The target was the acyl carrier protein from Acidimicrobiia.

Target sequence: MKTLTNEAANAIVVEAICAVAPDTANELAGIGLDQDVFQALELDSMDHVNVITRIWEETGIEIAERDYGRLRTLDSLTTFLISAMGSGSERPKSV

Starting nanobody binder, numbered sequentially along the chain: EVQLVESGGGLVQAGGSLRLSCVASGITSGKLFMAWYRQPPGNERDWVATIIGDIIKYADSVKGRFTVSRDNAKNTLYLQMNSLEPEDTATYYCWDIVYRIWGQGTLVTVSS

Computed backbone of the complex, before any changes:
Amino acid sequence: MKTLTNEAANAIVVEAICAVAPDTANELAGIGLDQDVFQALELDSMDHVNVITRIWEETGIEIAERDYGRLRTLDSLTTFLISAMGSGSERPKSV
Amino acid sequence: EVQLVESGGGLVQAGGSLRLSCVASGITSGKLFMAWYRQPPGNERDWVATIIGDIIKYADSVKGRFTVSRDNAKNTLYLQMNSLEPEDTATYYCWDIVYRIWGQGTLVTVSS
Repeated sequence: MKTLTNEAANAIVVEAICAVAPDTANELAGIGLDQDVFQALELDSMDHVNVITRIWEETGIEIAERDYGRLRTLDSLTTFLISAMGSGSERPKSV
Repeated sequence: EVQLVESGGGLVQAGGSLRLSCVASGITSGKLFMAWYRQPPGNERDWVATIIGDIIKYADSVKGRFTVSRDNAKNTLYLQMNSLEPEDTATYYCWDIVYRIWGQGTLVTVSS
């Protein structure tokens, strides 16, 4: 199965954010799915890039810089990953 | 189906210890994305501790007294509570951060 469940995608996003900013774990645990997570956790643009990089490392899914502004909630990032994975982008690369 | 069941609550004297368990069924992971909260009688739910993967964080009020641990073979999260105070009296809940579900809660009463 090549599909990514909502829960698996959400876990990838949550883990990436917590890894970049572990001191925010309290706030992250209870943050709303439609809340701007970077604003809520006071994460800057470099933190945002680091989160996107960790998501790419885990999934192979690249998020273009032009999309960063609209992918700022747990829900939007989760939905993006599910859509990208459902289009077949999770195919093993060269292996 | 995903379920969380807390246990281990009870009545304990101040200075005593309790160990709470949160058993997660329907979740198979080497990474536990969960939090402990507590709700004192008549009050709001307060954050106690969070575990996301290998990162564990504690509220200042419990730091040094409470410890989170896990048993991956049993899919169980533990909260070891030492040096309990009357202010720790609450119903303790586990919360799954990803599935966004609560357990039923387990009551801890600390008598002076």

All structures and effects were computed from predicted complexes, not measured.

## Design 1

Thr50Met and Tyr99His replaced the binder's CDR2 threonine beside target Ala25 and its CDR3 tyrosine against target Glu7. Predicted binding was greatly weakened relative to the working design, at this point the starting sequence. The variant could not be placed reliably, so neither substitution could be singled out.

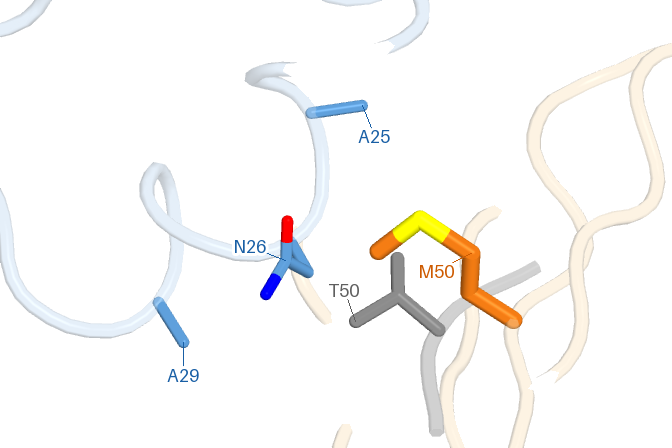
Thr50Met near target Ala25, Asn26 and Ala29, with the old side chain gray, the new one orange and target residues blue. Here and below, any dashes link polar atoms that lie close in one sampled model; only those that persist from model to model count as bonds in the text.

## Design 2

Ile55Val shortened a CDR2 residue touching target Cys18, Ala19 and Pro22, while Tyr99Arg replaced the tyrosine against Glu7. This variant was expected to bind more strongly, and it became the working design. Val55 kept Cys18 and Pro22, although binder Lys57 lost Pro22. Arg99 added a salt bridge to Glu7, and this charge pairing plausibly outweighed the lost packing.

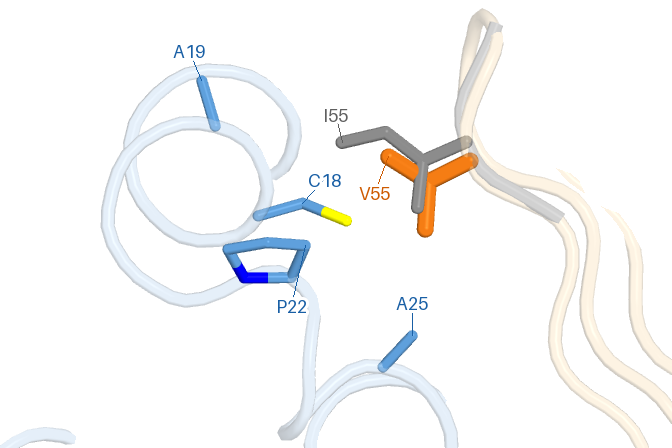
Ile55Val with target Cys18, Ala19, Pro22 and Ala25.

## Design 3

Phe33Tyr altered a CDR1 ring lying against target Ala11, Val14 and Glu15, and Ile97Leu a CDR3 residue against Ala29. The predicted effect was a large reduction in binding. Tyr33 hydrogen-bonded to Glu15 but left Val14, which Leu97 now reached, and binder Val55 lost Pro22. These modest exchanges did not explain so large a decline.

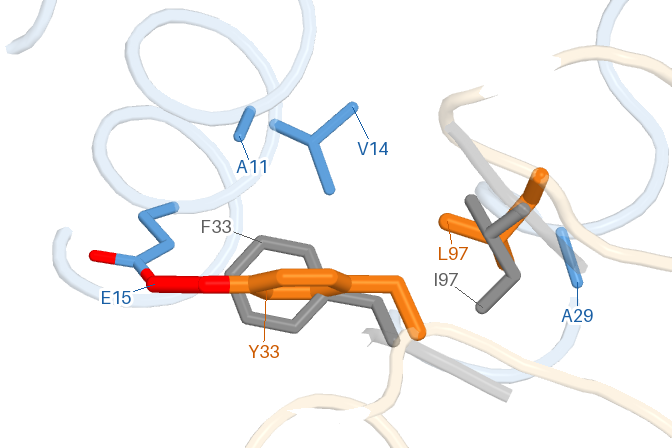
Phe33Tyr and Ile97Leu with target Ala11, Val14, Glu15 and Ala29.

## Design 4

Lys31His and Lys57Thr replaced binder lysines that formed salt bridges with target Glu15 and Asp23, respectively; Lys57 also touched Ala25. The variant probably bound far worse, according to the prediction. His31 lay against Ala11 instead, and Thr57 only grazed Pro22 and Ala25. Losing both charge pairs on this acidic surface was the likely cause.

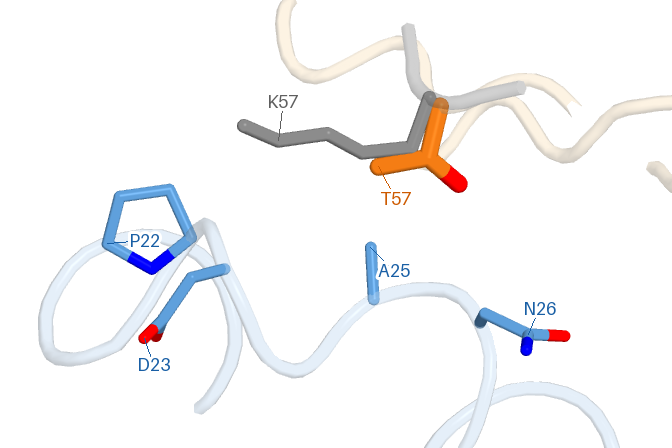
Lys57Thr with target Pro22, Asp23, Ala25 and Asn26.

## Design 5

Lys31His was next combined with Ile97Met, changing the binder's partners for target Glu15 and Ala29. Computed binding was much weaker than the working design's. No dependable binding mode emerged. Both histidine variants had fared poorly, hinting that Lys31 was useful at this stage, but neither isolated it.

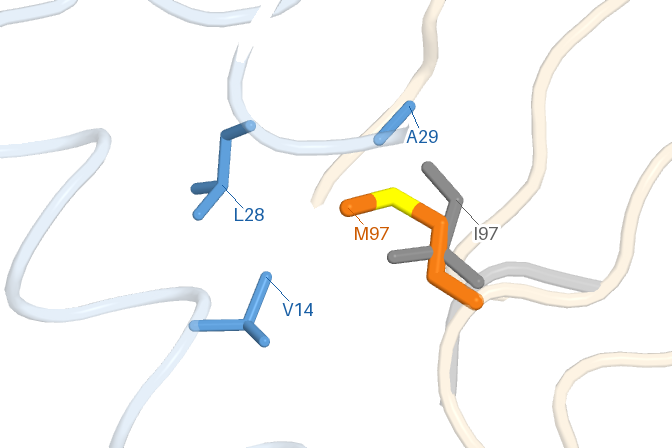
Ile97Met near target Val14, Leu28 and Ala29.

## Design 6

Ala35Trp enlarged a CDR1 residue that just brushed target Ala29, and Thr50Tyr enlarged the one against Ala25. Binding was expected to be far weaker than the working design's. The model found no convincing placement, perhaps because two aromatic rings could not fit where small side chains had faced the target helix.

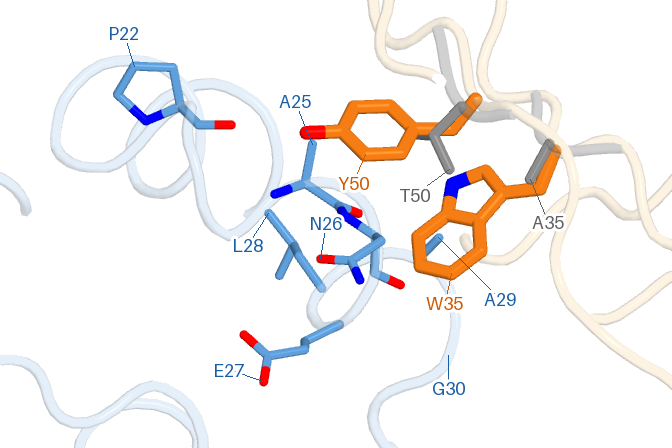
Thr50Tyr and Ala35Trp, laid onto the working design's pose, near target Ala25, Asn26 and Ala29.

## Design 7

Phe33Asn removed the binder's ring from target Ala11, Val14 and Glu15, while Lys57Arg changed the residue bridging to Asp23 and touching Ala25. The predicted effect was an improvement, and both substitutions were carried forward. Asn33 hydrogen-bonded to Glu15, which binder Ile52 now also touched. Arg57 kept the lysine's contacts and added Pro22, perhaps through its broader charged end. Tyr33 had also bonded to Glu15, so that bond alone seemed insufficient to explain the gain.

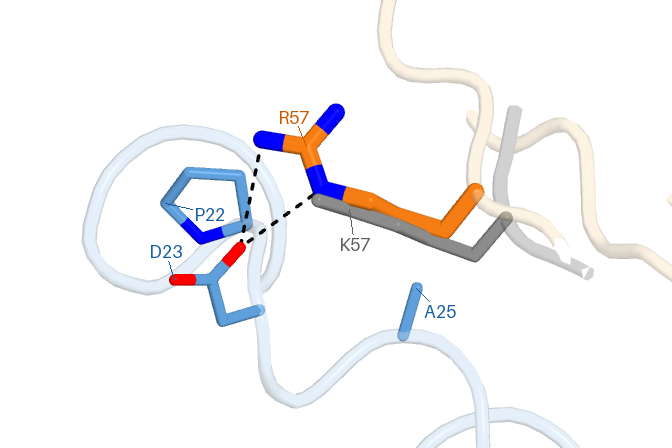
Lys57Arg with target Pro22, Asp23 and Ala25.

## Design 8

Ile52Leu reshaped a CDR2 residue against target Val14, Glu15, Cys18 and Leu28, and Ile97Tyr replaced the one against Ala29. The variant was predicted to bind better and became the working design. Leu52 gave up Leu28, while Tyr97 covered Leu28 and Ala29 and hydrogen-bonded to the Ala25 backbone. Binder framework residue Tyr37 gained hydrogen bonds to target Asn26, including its backbone. Binder Trp95 traded its backbone bond with Ala29 for packing, and Arg57 left Ala25. The new polar network probably outweighed these losses.

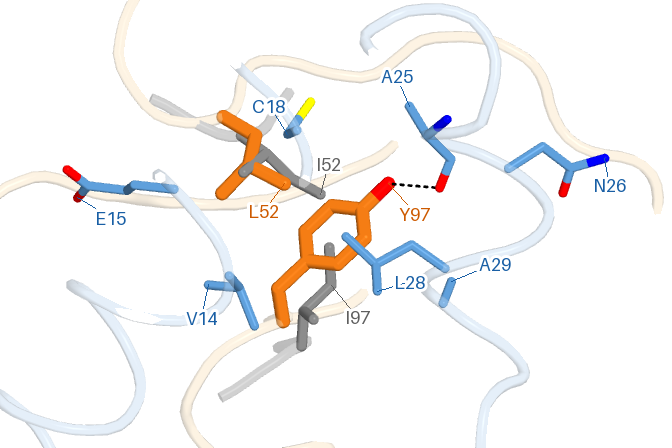
Ile52Leu and Ile97Tyr with target Val14, Cys18, Ala25, Leu28 and Ala29.

## Design 9

Arg57Leu replaced the binder arginine against target Pro22 and Asp23. Arg100Lys replaced a CDR3 arginine that hydrogen-bonded to the target Ile31 backbone and touched Leu33. Modelled binding was sharply weakened relative to the working design. The complex was too uncertain to read, although leucine could not pair with Asp23, and lysine offered less reach than arginine.

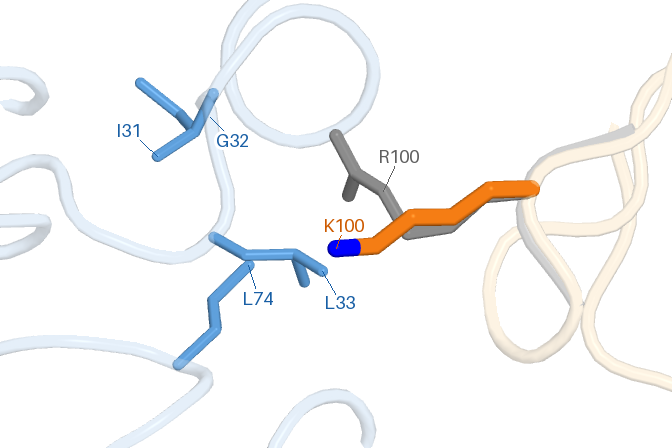
Arg100Lys, laid onto the working design's pose, near target Ile31, Gly32 and Leu33.

## Design 10

Leu52Thr shortened the binder residue covering target Val14, Glu15 and Cys18, and Gly53Ser added a side chain at the edge of Glu15. Much weaker binding was expected for this variant. The binder shifted, with Thr52 retaining only Cys18 and Ser53 meeting Glu15. Binder Tyr97 moved from Ala29 to Val14, Tyr37 lost a bond to Asn26, and Arg99 lost packing on Glu7. Threonine may have been too small and polar for the Val14 and Cys18 patch.

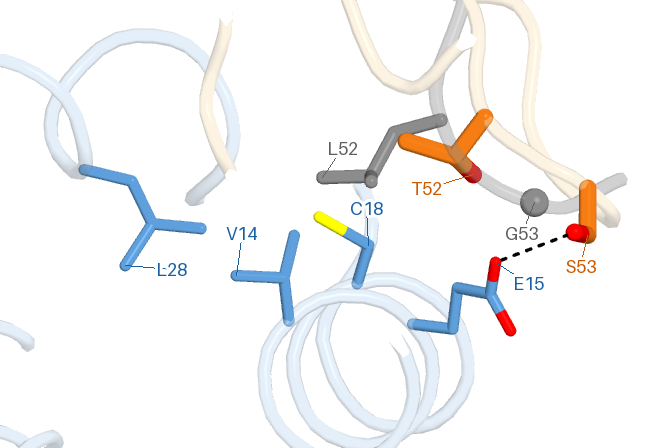
Leu52Thr and Gly53Ser with target Val14, Glu15, Cys18 and Leu28.

## Design 11

Gly53Ser, at the edge of target Glu15, was paired with Val98Ile, at a CDR3 site against target Glu7 and Ala11. The computed effect on binding was a large reduction. Ser53 touched Glu15, and Ile98 added Asn10 and Val14, with a hydrogen bond from its backbone to Asn10. However, binder Tyr37 lost a bond to Asn26 and Tyr97 left Ala29, suggesting that closer contact with one helix came at the other's expense.

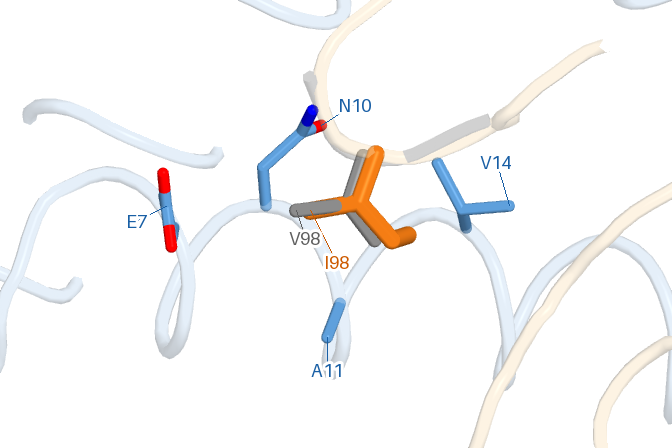
Val98Ile with target Glu7, Asn10, Ala11 and Val14.

## Design 12

Arg57Gln and Arg100Pro removed the binder arginines engaging target Pro22 and Asp23, and Ile31 and Leu33, respectively. The prediction was that this variant probably bound much worse. Gln57 and Pro100 still touched Pro22 and Leu33, but the salt bridge and backbone bond vanished, as did a Tyr37 bond to Asn26 and Tyr97's contact with Ala29. New polar links from binder Thr28, Lys31 and Val98 to target Glu7, Glu15 and Asn10 apparently could not compensate.

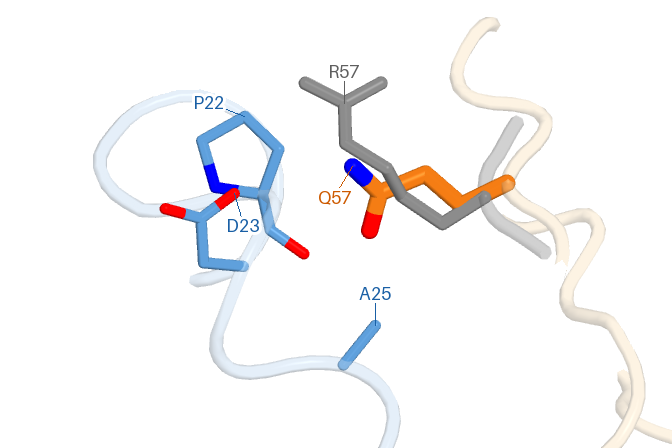
Arg57Gln with target Pro22, Asp23 and Ala25.

## Design 13

Leu52Ile restored the original binder residue against target Val14, Glu15 and Cys18, while Arg57His replaced the partner of Pro22 and Asp23. Predicted binding was weakened relative to the working design, though less severely than in design 12. Ile52 kept the leucine's contacts, whereas His57 touched Pro22 and Asp23 without a salt bridge. Histidine is mostly uncharged at neutral pH, making the lost charge the likelier cause.

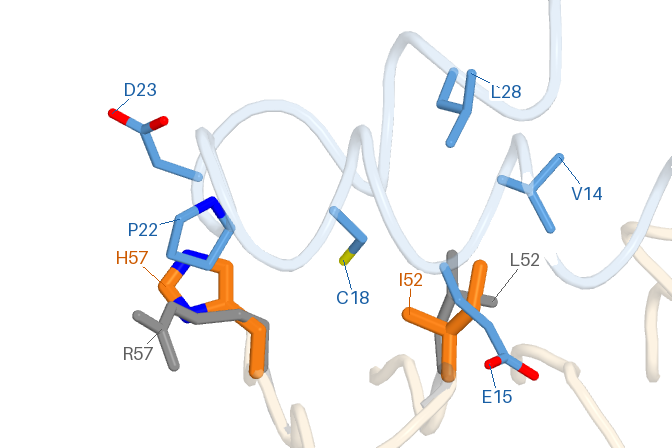
Leu52Ile and Arg57His with target Val14, Glu15, Cys18, Pro22 and Asp23.

## Design 14

Tyr97Trp and Val98Tyr enlarged neighboring binder residues, the first engaging target Ala25, Leu28 and Ala29, the second Glu7 and Ala11. Binding was expected to fall far below the working design's. No trustworthy complex was obtained. The added bulk may have crowded CDR3, and tryptophan lacked the hydroxyl presumed to bond with Ala25.

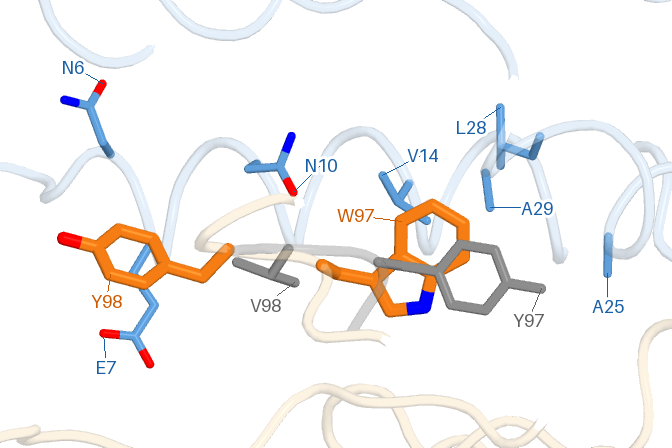
Tyr97Trp and Val98Tyr near target Glu7, Asn10, Val14, Ala25, Leu28 and Ala29.

## Design 15

Arg57Leu removed the binder's charge beside target Pro22 and Asp23, and Tyr97Phe removed the hydroxyl from the residue engaging Ala25, Leu28 and Ala29. The modelled effect was a steep reduction in binding. Leu57 only skimmed Pro22 and Asn26, Phe97 kept just Leu28, and binder Tyr37 lost a bond to Asn26. Nonpolar side chains apparently could not replace these polar anchors, although their separate costs remained unknown.

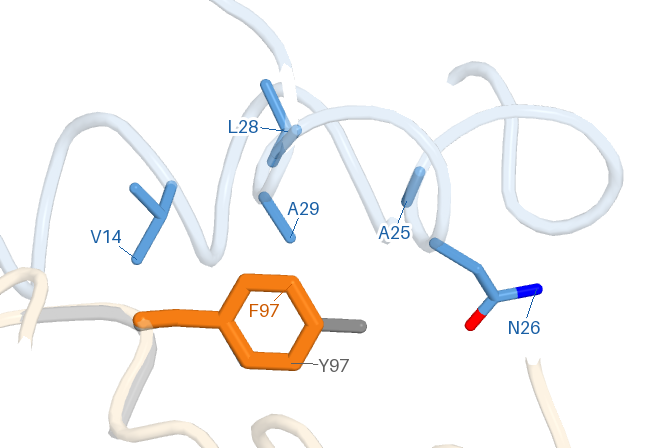
Tyr97Phe with target Ala25, Asn26, Leu28 and Ala29.

## Design 16

Thr50Leu enlarged the binder residue against target Ala25, and Val98Ser made the one against Glu7 and Ala11 smaller and polar. The variant was predicted to bind far worse. Leu50 additionally reached Asn26, Ser98 kept its neighbors while its backbone bonded to Asn10, and binder Arg57 packed against Asp23. Once again, Tyr37 lost a bond to Asn26 and Tyr97 left Ala29. Extra bulk at position 50 may have disturbed that network, consistent with the methionine and tyrosine variants.

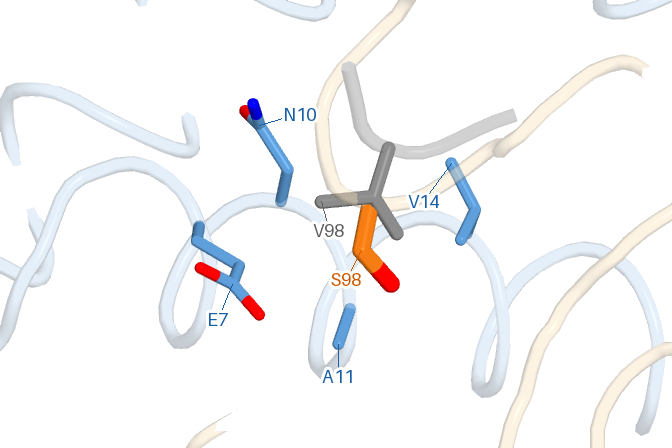
Val98Ser with target Glu7, Asn10, Ala11 and Val14.

## Final design

Design 8 was the best overall, carrying Phe33Asn, Ile52Leu, Ile55Val, Lys57Arg, Ile97Tyr and Tyr99Arg. Its interface was modelled with confidence, and its predicted binding was far better than the starting nanobody's.

Final sequence: EVQLVESGGGLVQAGGSLRLSCVASGITSGKLNMAWYRQPPGNERDWVATILGDVIRYADSVKGRFTVSRDNAKNTLYLQMNSLEPEDTATYYCWDYVRRIWGQGTLVTVSS

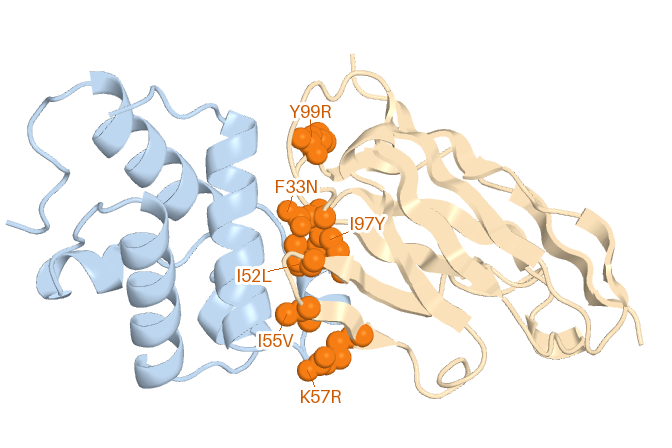
The final complex, with the target pale blue, the binder pale orange and side chains differing from the start as orange spheres.

Because substitutions came in pairs, preferences at single positions remained inferences. The predictions favored positive charges facing the target's acidic residues, with binder Arg57 at Asp23 and Arg99 at Glu7, and a compact hydrogen-bonding Asn33 at Glu15. They favored aliphatic side chains, Leu52 and Val55, over target Val14, Cys18 and Pro22. Binder Tyr97 supplied both a ring for Leu28 and Ala29 and a bond to the Ala25 backbone, supported by Tyr37 and Trp47 at Asn26 and Trp95 at Ala29. Arg100 held the target loop at Ile31 and Leu33.

The predictions disfavored variants that removed the charge at binder position 57, enlarged Ala35, Thr50 or Gly53, put threonine at 52, or replaced Tyr97, Val98 or Arg100. Added contacts elsewhere did not rescue designs that loosened the hold on target Asn26 and Ala29.